The target is a restriction endonuclease type IV Mrr domain-containing protein from Bacillaceae, possibly a single domain of it: MNGYEFEHYLELLFNNNGIPALRTPSSGDFGADLVLEGYERVVVQAKRYKNKVGIKAVQEINSAKSYYKAHEAWVITNNFFTPQAVKLAEVTGVKLIDRNELANLILKFKKTDEVSNSG

The starting binder is an antibody Fv with a heavy chain (HC) and a light chain (LC): VH: QVQLVQSGAEVKKPGASVKVSCKASGYVIAAHPLNWMRQAPGQGLEWMGWIFPLLGKTTYADKFQGRVTFTLDTSISTAYMELSRLRSDDTAVYYCARTSRLGGPRKMAISIWGQGTLVTVSS VL: DVVMTQSPLSLPVTLGQPASISCRSSQSLLKVGGDNALHWYLQKPGQSPQLLIYLASNRASGVPDRFSGSGSGTDFTLKISRVEAEDVGVYYCMQLHYTPYTFGQGTKLEIK

Predicted starting complex, target first:
């Protein structure tokens, strides 16, 4: 699964679980891969990396938060974050979702979907 | 059918706390955002915040931050709103209301409302 | 906070005549996906609010087709083509785009 496929996967994951999500256009993109909208606007950067995600992702999504006038900024990865990225996220208020948190979120969605009568 | 049923009216003194319940039926309460609103007598509607357990997310309107707490007991499909340090201007009807998908995955609105709970704060 | 301004605040109408309510927001309610996060509610006397129109122009289930909504960005309108007795109550617009979510002041519709 490449980075483009990962963004598409996340878009479907959120939409299928009652969290409106839209991938940003490749042109006019200001450092966000997804926008979550319906309750609060959240800008999301999706990182599918072999290595830990560094401070650049946090810096980029924090800037995108300002451009989109979003309430929150998130970085989601199938990997983990460097200590420097974690520190910067704490200071800037960026939410970090690593492999473990993503897996937990997916399991939570599956449990809710199994008993849900969503319409 | 989807329903939200709230606890009965309450009379409180200034400085006390109130805890309003909102019992959901016909859906999984954790699967949708649940909003809390209030309406003072003869006044308009005011959003207090929402809880969305699927995201581990709770948002309080700044006006109520530090005085209001939203909680959820999924085992009995019941949400709670607790408002502390009550003042006479907290006298209002309090509503819970569910955000729902309407006509597509990205088409969301607050659509299912509880019947309301009158909270009267008087000395 | 996004300020929602309704006009008029009081709307006496003769049965069978049209009615129109304006709602303006201090900020654009247009989402990235192209929908406007503006909703209309009717609160009949003694009842909870009920959803009439969602995302500016979509009728909620069970809402008669005499109700219609229009507008985009900051400027929105609810229209009733022919007012009936059951339409009496207070109409609210609400934005669901920026927290805190906010309502208009309400428009009280009454039969003359």
């Amino acid at each position: 699964m490449n980075g483009y496929e990962f963004e598409h996967y996340l878009e479907l994951l959120f939409n299928n679980n009652g969290i409106p999500a839209l991938r940003t256009p490749s042109s006019g993109d200001f450092g966000a891969d997804l926008v979550l909208e319906g309750y609060e606007r959240v800008v999301v950067q999706a990182k599918r990396y072999k290595n830990k995600v560094g401070i650049k992702a946090v810096q980029e999504i924090n800037s995108a938060k300002s451009y989109y006038k979003a309430h929150e900024a998130w970085v989601i990865t199938n990997n983990f974050f460097t200590p420097q990225a974690v520190k910067l996220a704490e200071v800037t208020g960026v939410k970090l979702i690593d492999r473990n948190e993503l897996a937990n979120l997916i399991l939570k969605f599956k449990k809710t979907d199994e008993v849900s009568n969503s319409g | 059918q989807v329903q939200l049923v709230q606890s009965g009216a309450e009379v409180k003194k200034p400085g006390a706390s109130v805890k309003v319940s909102c019992k959901a039926s016909g859906y999984v309460i954790a699967a949708h955002p649940l909003n809390w609103m209030r309406q003072a007598p003869g006044q308009g509607l005011e959003w207090m915040g929402w809880i969305f357990p699927l995201l581990g997310k709770t948002t309080y309107a700044d006006k109520f931050q530090g005085r209001v707490t939203f909680t959820l007991d999924t085992s009995i499909s019941t949400a709670y709103m607790e408002l502390s340090r009550l003042r006479s201007d907290d006298t209002a009807v309090y509503y819970c209301a569910r955000t729902s998908r309407l006509g597509g995955p990205r088409k969301m609105a607050i659509s299912i409302w509880g019947q309301g709970t009158l909270v009267t704060v008087s000395s | 906070d996004v300020v929602m301004t309704q006009s008029p605040l009081s709307l006496p109408v003769t049965l069978g005549q049209p009615a129109s309510i304006s709602c303006r927001s201090s900020q654009s309610l247009l989402k990235v996906g192209g929908d406007n996060a503006l909703h209309w509610y009717l609160q009949k006397p003694g009842q909870s609010p009920q959803l009439l129109i969602y995302l500016a122009s979509n009728r909620a289930s069970g809402v008669p087709d005499r109700f219609s909504g229009s507008g985009s960005g900051t400027d929105f309108t609810l229209k009733i083509s022919r007012v009936e007795a059951e339409d009496v109550g207070v109409y609210y617009c609400m934005q669901l785009h920026y927290t805190p979510y906010t309502f208009g002041q309400g428009t009280k519709l009454e039969i003359k």

The site centres on the target loop from Glu37 to Arg41, whose Tyr39 is surrounded by binder side chains. Nearby, Ile19, Pro20 and Leu22 offer nonpolar surface, as does a helix bearing Phe109. Binder residues are marked HC or LC, unmarked residues are the target's, and numbering is sequential along each chain. Every structure and every verdict on binding here comes from computation, and none from experiment.

## Variant 1

Problem: The starting binder is our working design. What does HC Lys57Arg/Arg106Phe/Met108Phe do in CDR-H2 and CDR-H3?

Solution: Predicted affinity is much lower. HC Lys57 originally forms salt bridges with Glu40 and Glu72. HC Arg106 lies against Pro20 and Leu22 and hydrogen-bonds to the Ala21 backbone, while HC Met108 rests on Pro20 and Tyr39. The variant cannot be placed reliably on the target. Two rigid rings may fit poorly where flexible chains lay, but no replacement can be blamed individually.

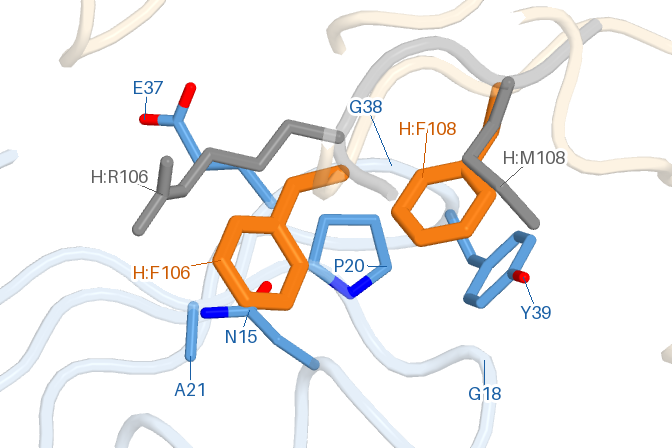
HC Arg106Phe/Met108Phe is laid onto the earlier pose near Pro20, Ala21 and Tyr39, with old side chains gray, new ones orange and target residues blue. Here and below, any dashes link polar atoms that lie close in one sampled model; the text goes by what most predictions agree on, which may be fewer bonds.

## Variant 2

Problem: How does HC Val28Asn/Met108Ile, in CDR-H1 and CDR-H3, compare?

Solution: Predicted affinity is higher, and this becomes the working design. HC Ile108 keeps the contacts with Pro20 and Tyr39 and adds Gly38. HC Asn28 touches Val115 but gives up valine's contact with Ser116, and LC His97 now meets Glu37. Branched isoleucine may fit the loop more snugly, though either replacement could be responsible.

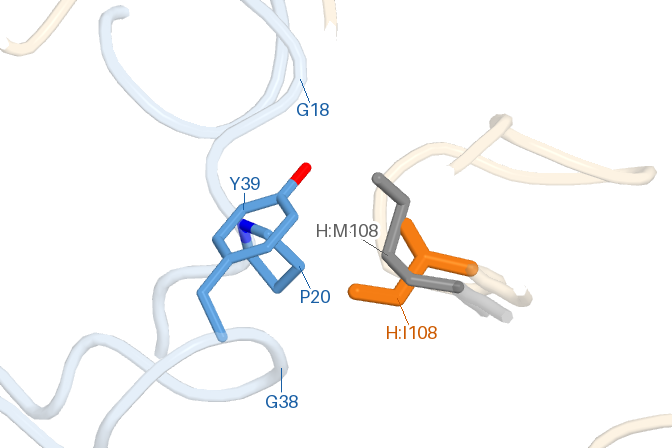
HC Met108Ile is shown with Pro20, Gly38 and Tyr39.

## Variant 3

Problem: What follows from HC Leu55Gly in CDR-H2?

Solution: The variant has lower predicted affinity. Leucine lies against Ile19, whereas glycine only grazes Glu40. The binder shifts, bringing LC Tyr98 to Lys69 but parting HC Phe52 from Ile19, HC Asn28 from Val115 and HC Pro53 from Lys108. The leucine probably helps seat the whole loop.

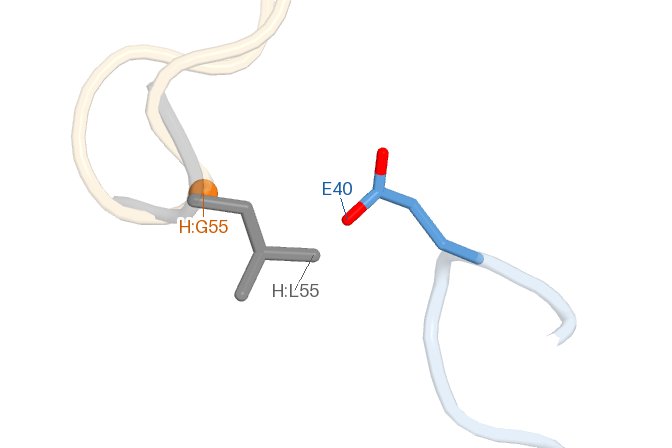
HC Leu55Gly appears near Glu40, with the old binder laid onto the new pose.

## Variant 4

Problem: What about HC Lys57Glu/LC Tyr101Phe, in CDR-H2 and CDR-L3?

Solution: Predicted affinity falls sharply, and no trustworthy pose emerges. Glutamate puts a negative charge where lysine paired with Glu40 and Glu72. Phenylalanine lacks the hydroxyl of LC Tyr101, a residue that hydrogen-bonds to the Tyr39 backbone. Repulsion and a missing bond are both plausible causes.

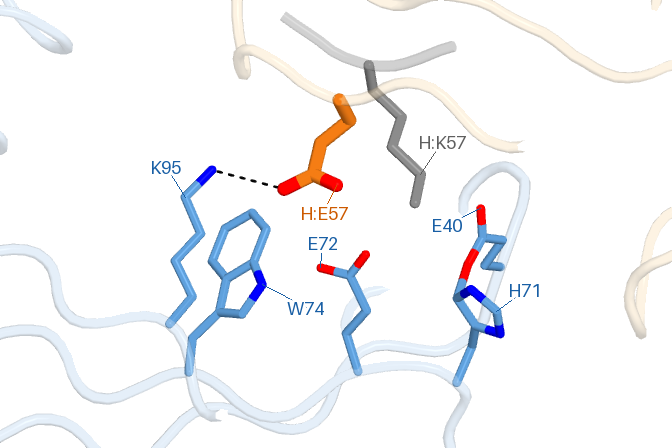
HC Lys57Glu is drawn beside Glu40, Glu72 and Trp74.

## Variant 5

Problem: Which way does LC His97Arg in CDR-L3 move the prediction?

Solution: It gives much lower predicted affinity. Histidine touches Glu37 and hydrogen-bonds to Arg41. Arginine makes a salt bridge with Glu37 but brings its positive charge close to Arg41, and HC Pro105 loses contact with Asn15. In this arrangement, the salt bridge apparently cannot offset those costs.

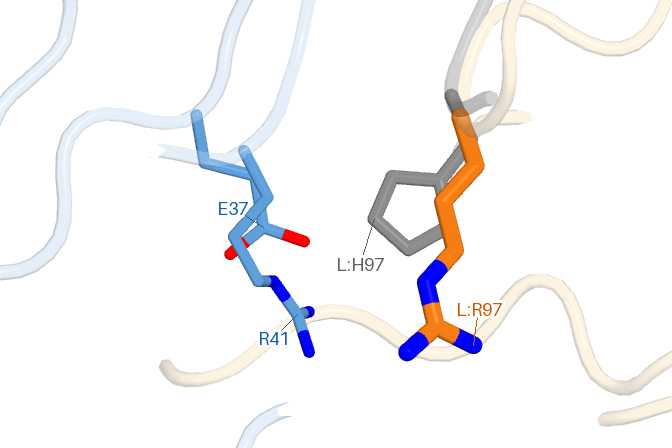
LC His97Arg is shown with Glu37 and Arg41.

## Variant 6

Problem: HC Leu54Val/HC Thr99Asn/LC Tyr101Pro spans CDR-H2, CDR-H3 and CDR-L3. What is the net effect?

Solution: Predicted affinity is lower. HC Leu54 reaches Lys108, Phe109 and Thr112, but the shorter valine reaches only Phe109. LC Pro101 loses tyrosine's hold on Tyr39, HC Pro33 and HC Phe52 also leave that residue, and HC Trp50 leaves Glu40. New hydrogen bonds to Tyr39 from HC Asn99 and HC Asn35 seem insufficient compensation.

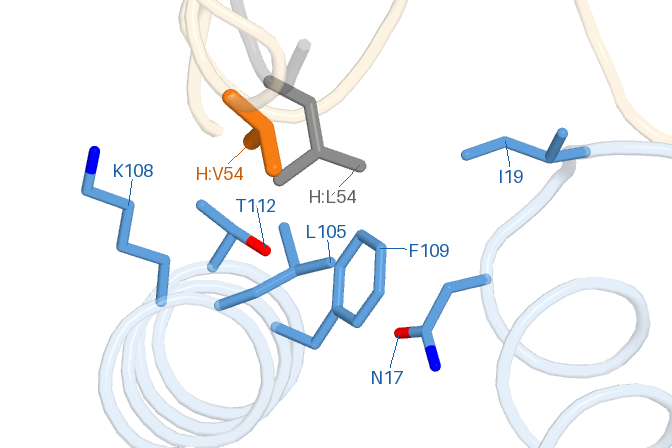
HC Leu54Val appears with Lys108, Phe109 and Thr112.

## Variant 7

Problem: What happens with HC Pro33Val/Gly56Asp, in CDR-H1 and CDR-H2?

Solution: The pair raises predicted affinity and joins the working design. HC Val33 sits against Tyr39, as proline did. HC Gly56 scarcely reached Lys108, whereas aspartate forms a salt bridge with it. That charge pair is the likelier explanation, although it is not tested alone.

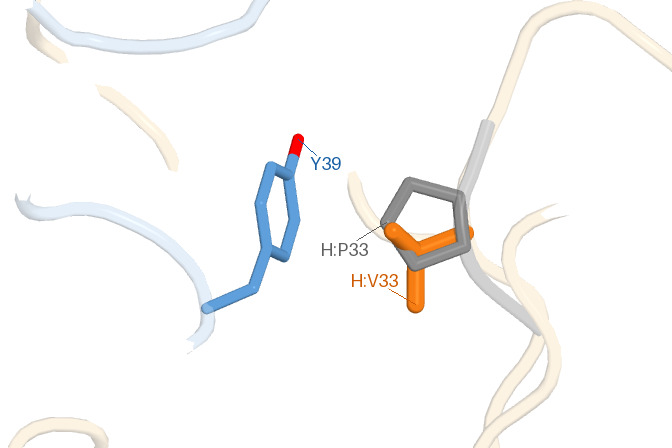
HC Pro33Val is drawn next to Tyr39.

## Variant 8

Problem: How does CDR-H3 respond to HC Arg106Thr/Ile108Met?

Solution: Predicted affinity comes out lower. HC Thr106 still touches Pro20 and Leu22 but lacks arginine's hydrogen bond to the Ala21 backbone. HC Met108 retains Pro20 and Gly38 but loses isoleucine's contact with Tyr39. Either loss could matter.

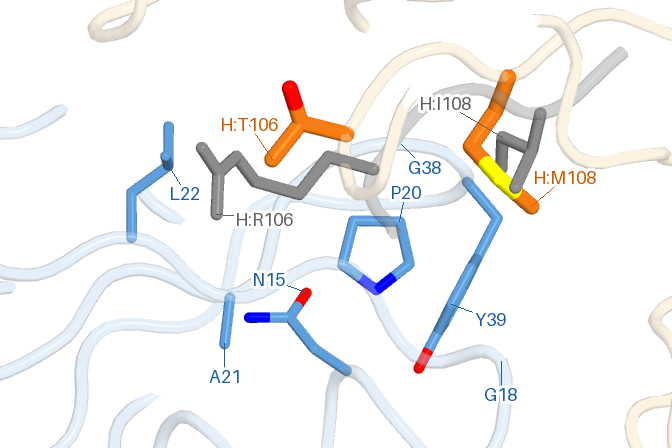
HC Arg106Thr/Ile108Met is shown with Pro20, Ala21, Leu22 and Tyr39.

## Variant 9

Problem: What would you expect of HC Val33Tyr in CDR-H1?

Solution: The result is lower predicted affinity. Both side chains contact Tyr39, but with tyrosine present, HC Phe52 no longer does. The larger ring may crowd the cluster around Tyr39.

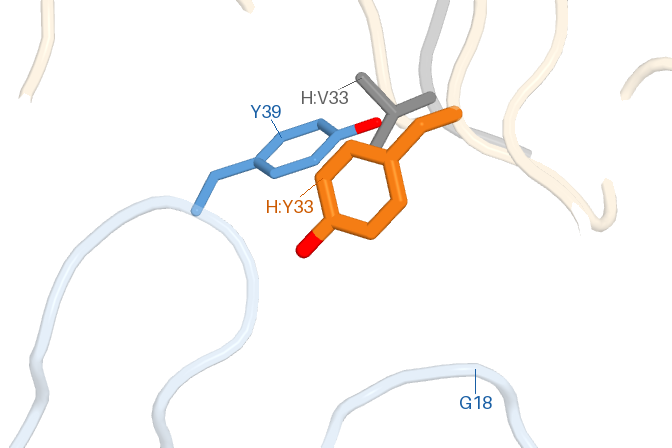
HC Val33Tyr appears with Gly18 and Tyr39.

## Variant 10

Problem: And if that replacement comes with one in CDR-H3, as HC Val33Tyr/Arg106Asn?

Solution: Predicted affinity is far lower than the working design's, and the pose is too uncertain to read. Since HC Val33Tyr alone costs less, asparagine appears to add to the damage. It may be too short to reproduce arginine's contacts along Pro20, Ala21 and Leu22.

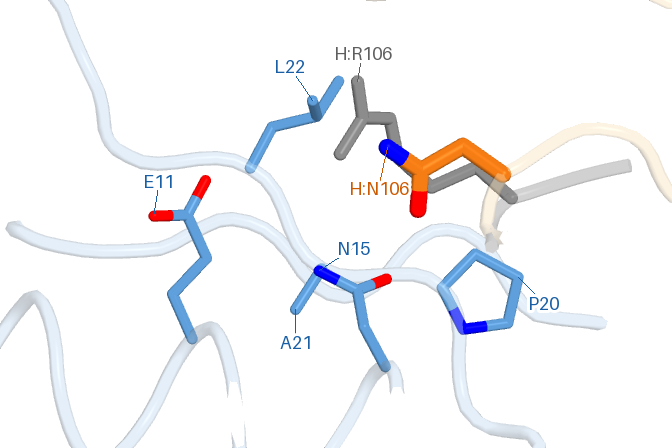
HC Arg106Asn is drawn near Pro20, Ala21 and Leu22.

## Variant 11

Problem: Where does HC Ala30Gln/Leu54Ile, in CDR-H1 and CDR-H2, leave us?

Solution: Predicted affinity is about the same, so the working design stands. HC Gln30, like alanine, only brushes Thr112. HC Ile54 keeps Phe109 but drops leucine's contacts with Asn17 and Thr112. HC Trp50 also leaves Tyr39, and HC Arg106 leaves Leu22. The contacts do not explain why these losses cost so little.

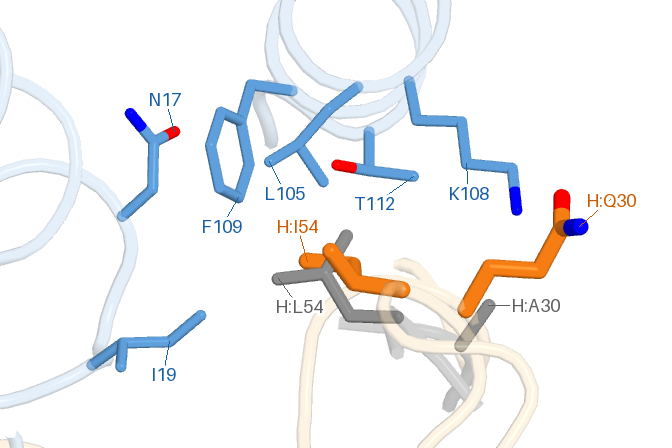
HC Ala30Gln/Leu54Ile is shown with Asn17, Phe109 and Thr112.

## Variant 12

Problem: What comes of HC Leu54Met/HC Arg106Leu/LC Lys31Tyr, across CDR-H2, CDR-H3 and CDR-L1?

Solution: A large drop in predicted affinity follows. HC Met54 keeps leucine's partners and adds Ile19. HC Leu106 touches Leu22 and Glu37 but abandons Pro20 and Ala21, while LC Tyr31 loses lysine's hold on Glu37 and hardly reaches Arg41. Hydrogen bonds form elsewhere, but the one from HC Pro53 to Lys108 breaks. Losing HC Arg106 is a suspect again, though never isolated.

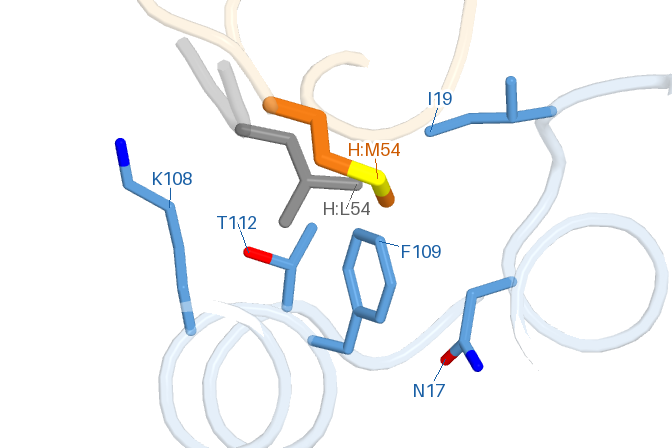
HC Leu54Met appears among Asn17, Ile19, Phe109 and Thr112.

## Variant 13

Problem: How does LC Val32Phe in CDR-L1 fare?

Solution: Predicted affinity is essentially unchanged, and valine stays. The backbone hydrogen bond to Glu37 persists, while the ring trades valine's packing against Glu37 for Leu22, Thr24, Val35 and Tyr68. Touching more of the target need not improve a design.

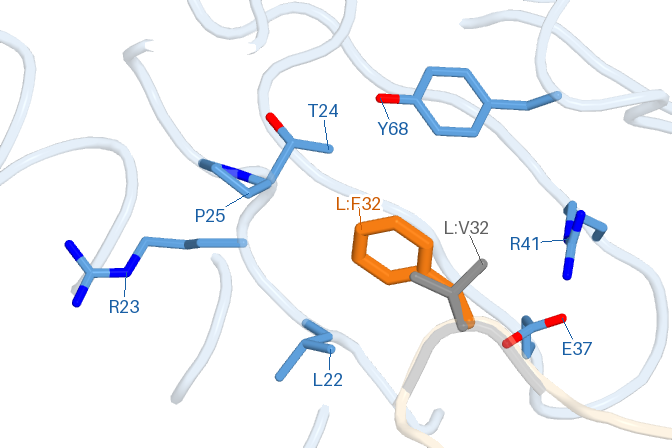
LC Val32Phe is drawn with Leu22, Thr24, Glu37 and Tyr68.

## Variant 14

Problem: What does LC Lys31Leu do at the neighbouring position?

Solution: Predicted affinity rises, and leucine is carried forward. It stays against Glu37 without lysine's hydrogen bond to that backbone. HC Leu55 gains Trp74, while HC Trp50 loses Tyr39 and HC Pro105 loses Asn15. These exchanges offer no clear explanation, though leucine may be cheaper to bury than charged lysine.

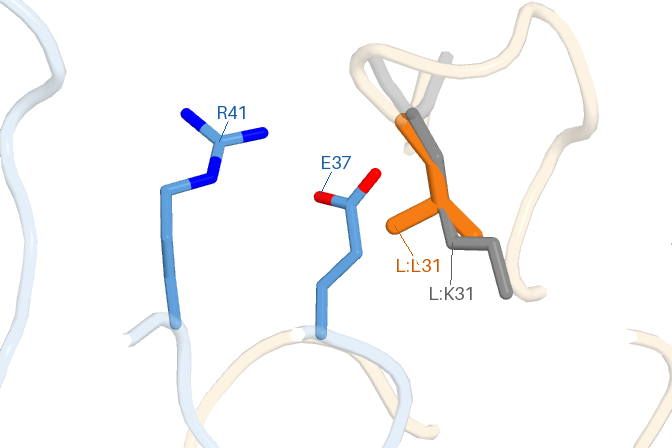
LC Lys31Leu is shown beside Glu37 and Arg41.

## Variant 15

Problem: What is the effect of HC Ala31Arg/LC Leu96Thr/LC His97Arg, in CDR-H1 and CDR-L3?

Solution: Predicted affinity is higher, and all three enter the working design. Where alanine merely skimmed Thr112, HC Arg31 forms a salt bridge with Asp113 and hydrogen-bonds to Asn17, Thr112 and the Phe109 backbone. LC Thr96, like leucine, has little contact with Gly38 and Tyr39. LC Arg97 replaces a histidine that by now hardly engages the target, and it bonds to the backbones of Tyr68 and Lys69 despite remaining near Arg41. Given variant 5, HC Arg31 plausibly drives the gain, but LC Arg97 has different partners here and may contribute.

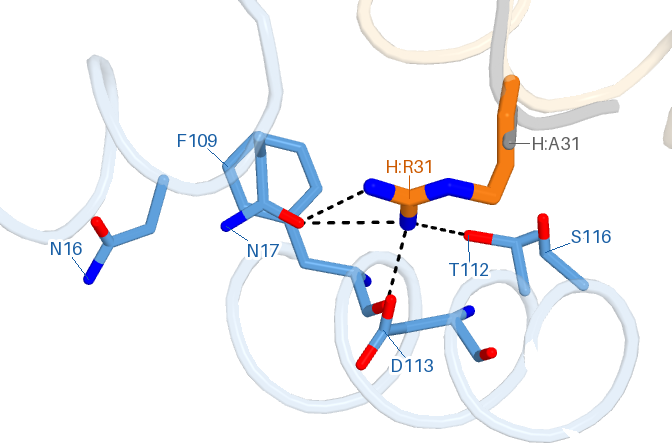
HC Ala31Arg appears with Asn17, Phe109, Thr112 and Asp113.

## The design and its target

Variant 15 is the best overall, with predicted affinity far higher than at the start. It carries HC Val28Asn/Ala31Arg/Pro33Val/Gly56Asp/Met108Ile and LC Lys31Leu/Leu96Thr/His97Arg.

Its sequence is: VH: QVQLVQSGAEVKKPGASVKVSCKASGYNIARHVLNWMRQAPGQGLEWMGWIFPLLDKTTYADKFQGRVTFTLDTSISTAYMELSRLRSDDTAVYYCARTSRLGGPRKIAISIWGQGTLVTVSS VL: DVVMTQSPLSLPVTLGQPASISCRSSQSLLLVGGDNALHWYLQKPGQSPQLLIYLASNRASGVPDRFSGSGSGTDFTLKISRVEAEDVGVYYCMQTRYTPYTFGQGTKLEIK

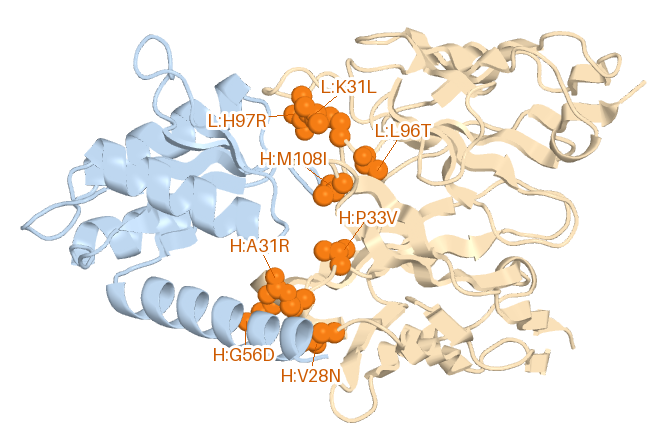
The final complex has the target in pale blue, the binder in pale orange and the side chains that differ from the start as orange spheres.

What does this target want? The predictions favor enclosing Tyr39 with compact, branched side chains at HC 33 and HC 108, alongside the rings of HC Phe52 and LC Tyr101. They also favor aliphatic residues at HC 54 against Phe109, HC 55 against Ile19 and LC 31 against Glu37, with a long arginine at HC 106 across Pro20 and Leu22.

Around that core, the favored charges complement the target's: HC Lys57 for Glu40 and Glu72, HC Asp56 for Lys108, and HC Arg31 for Asp113. Many of these preferences rest on grouped replacements. The predictions argue against tyrosine at HC 33, glycine at HC 55, and combinations that remove HC Lys57, HC Arg106 or LC Tyr101. Arginine at LC 97, close to Arg41, calls for caution, since it is favored only in the company of other replacements.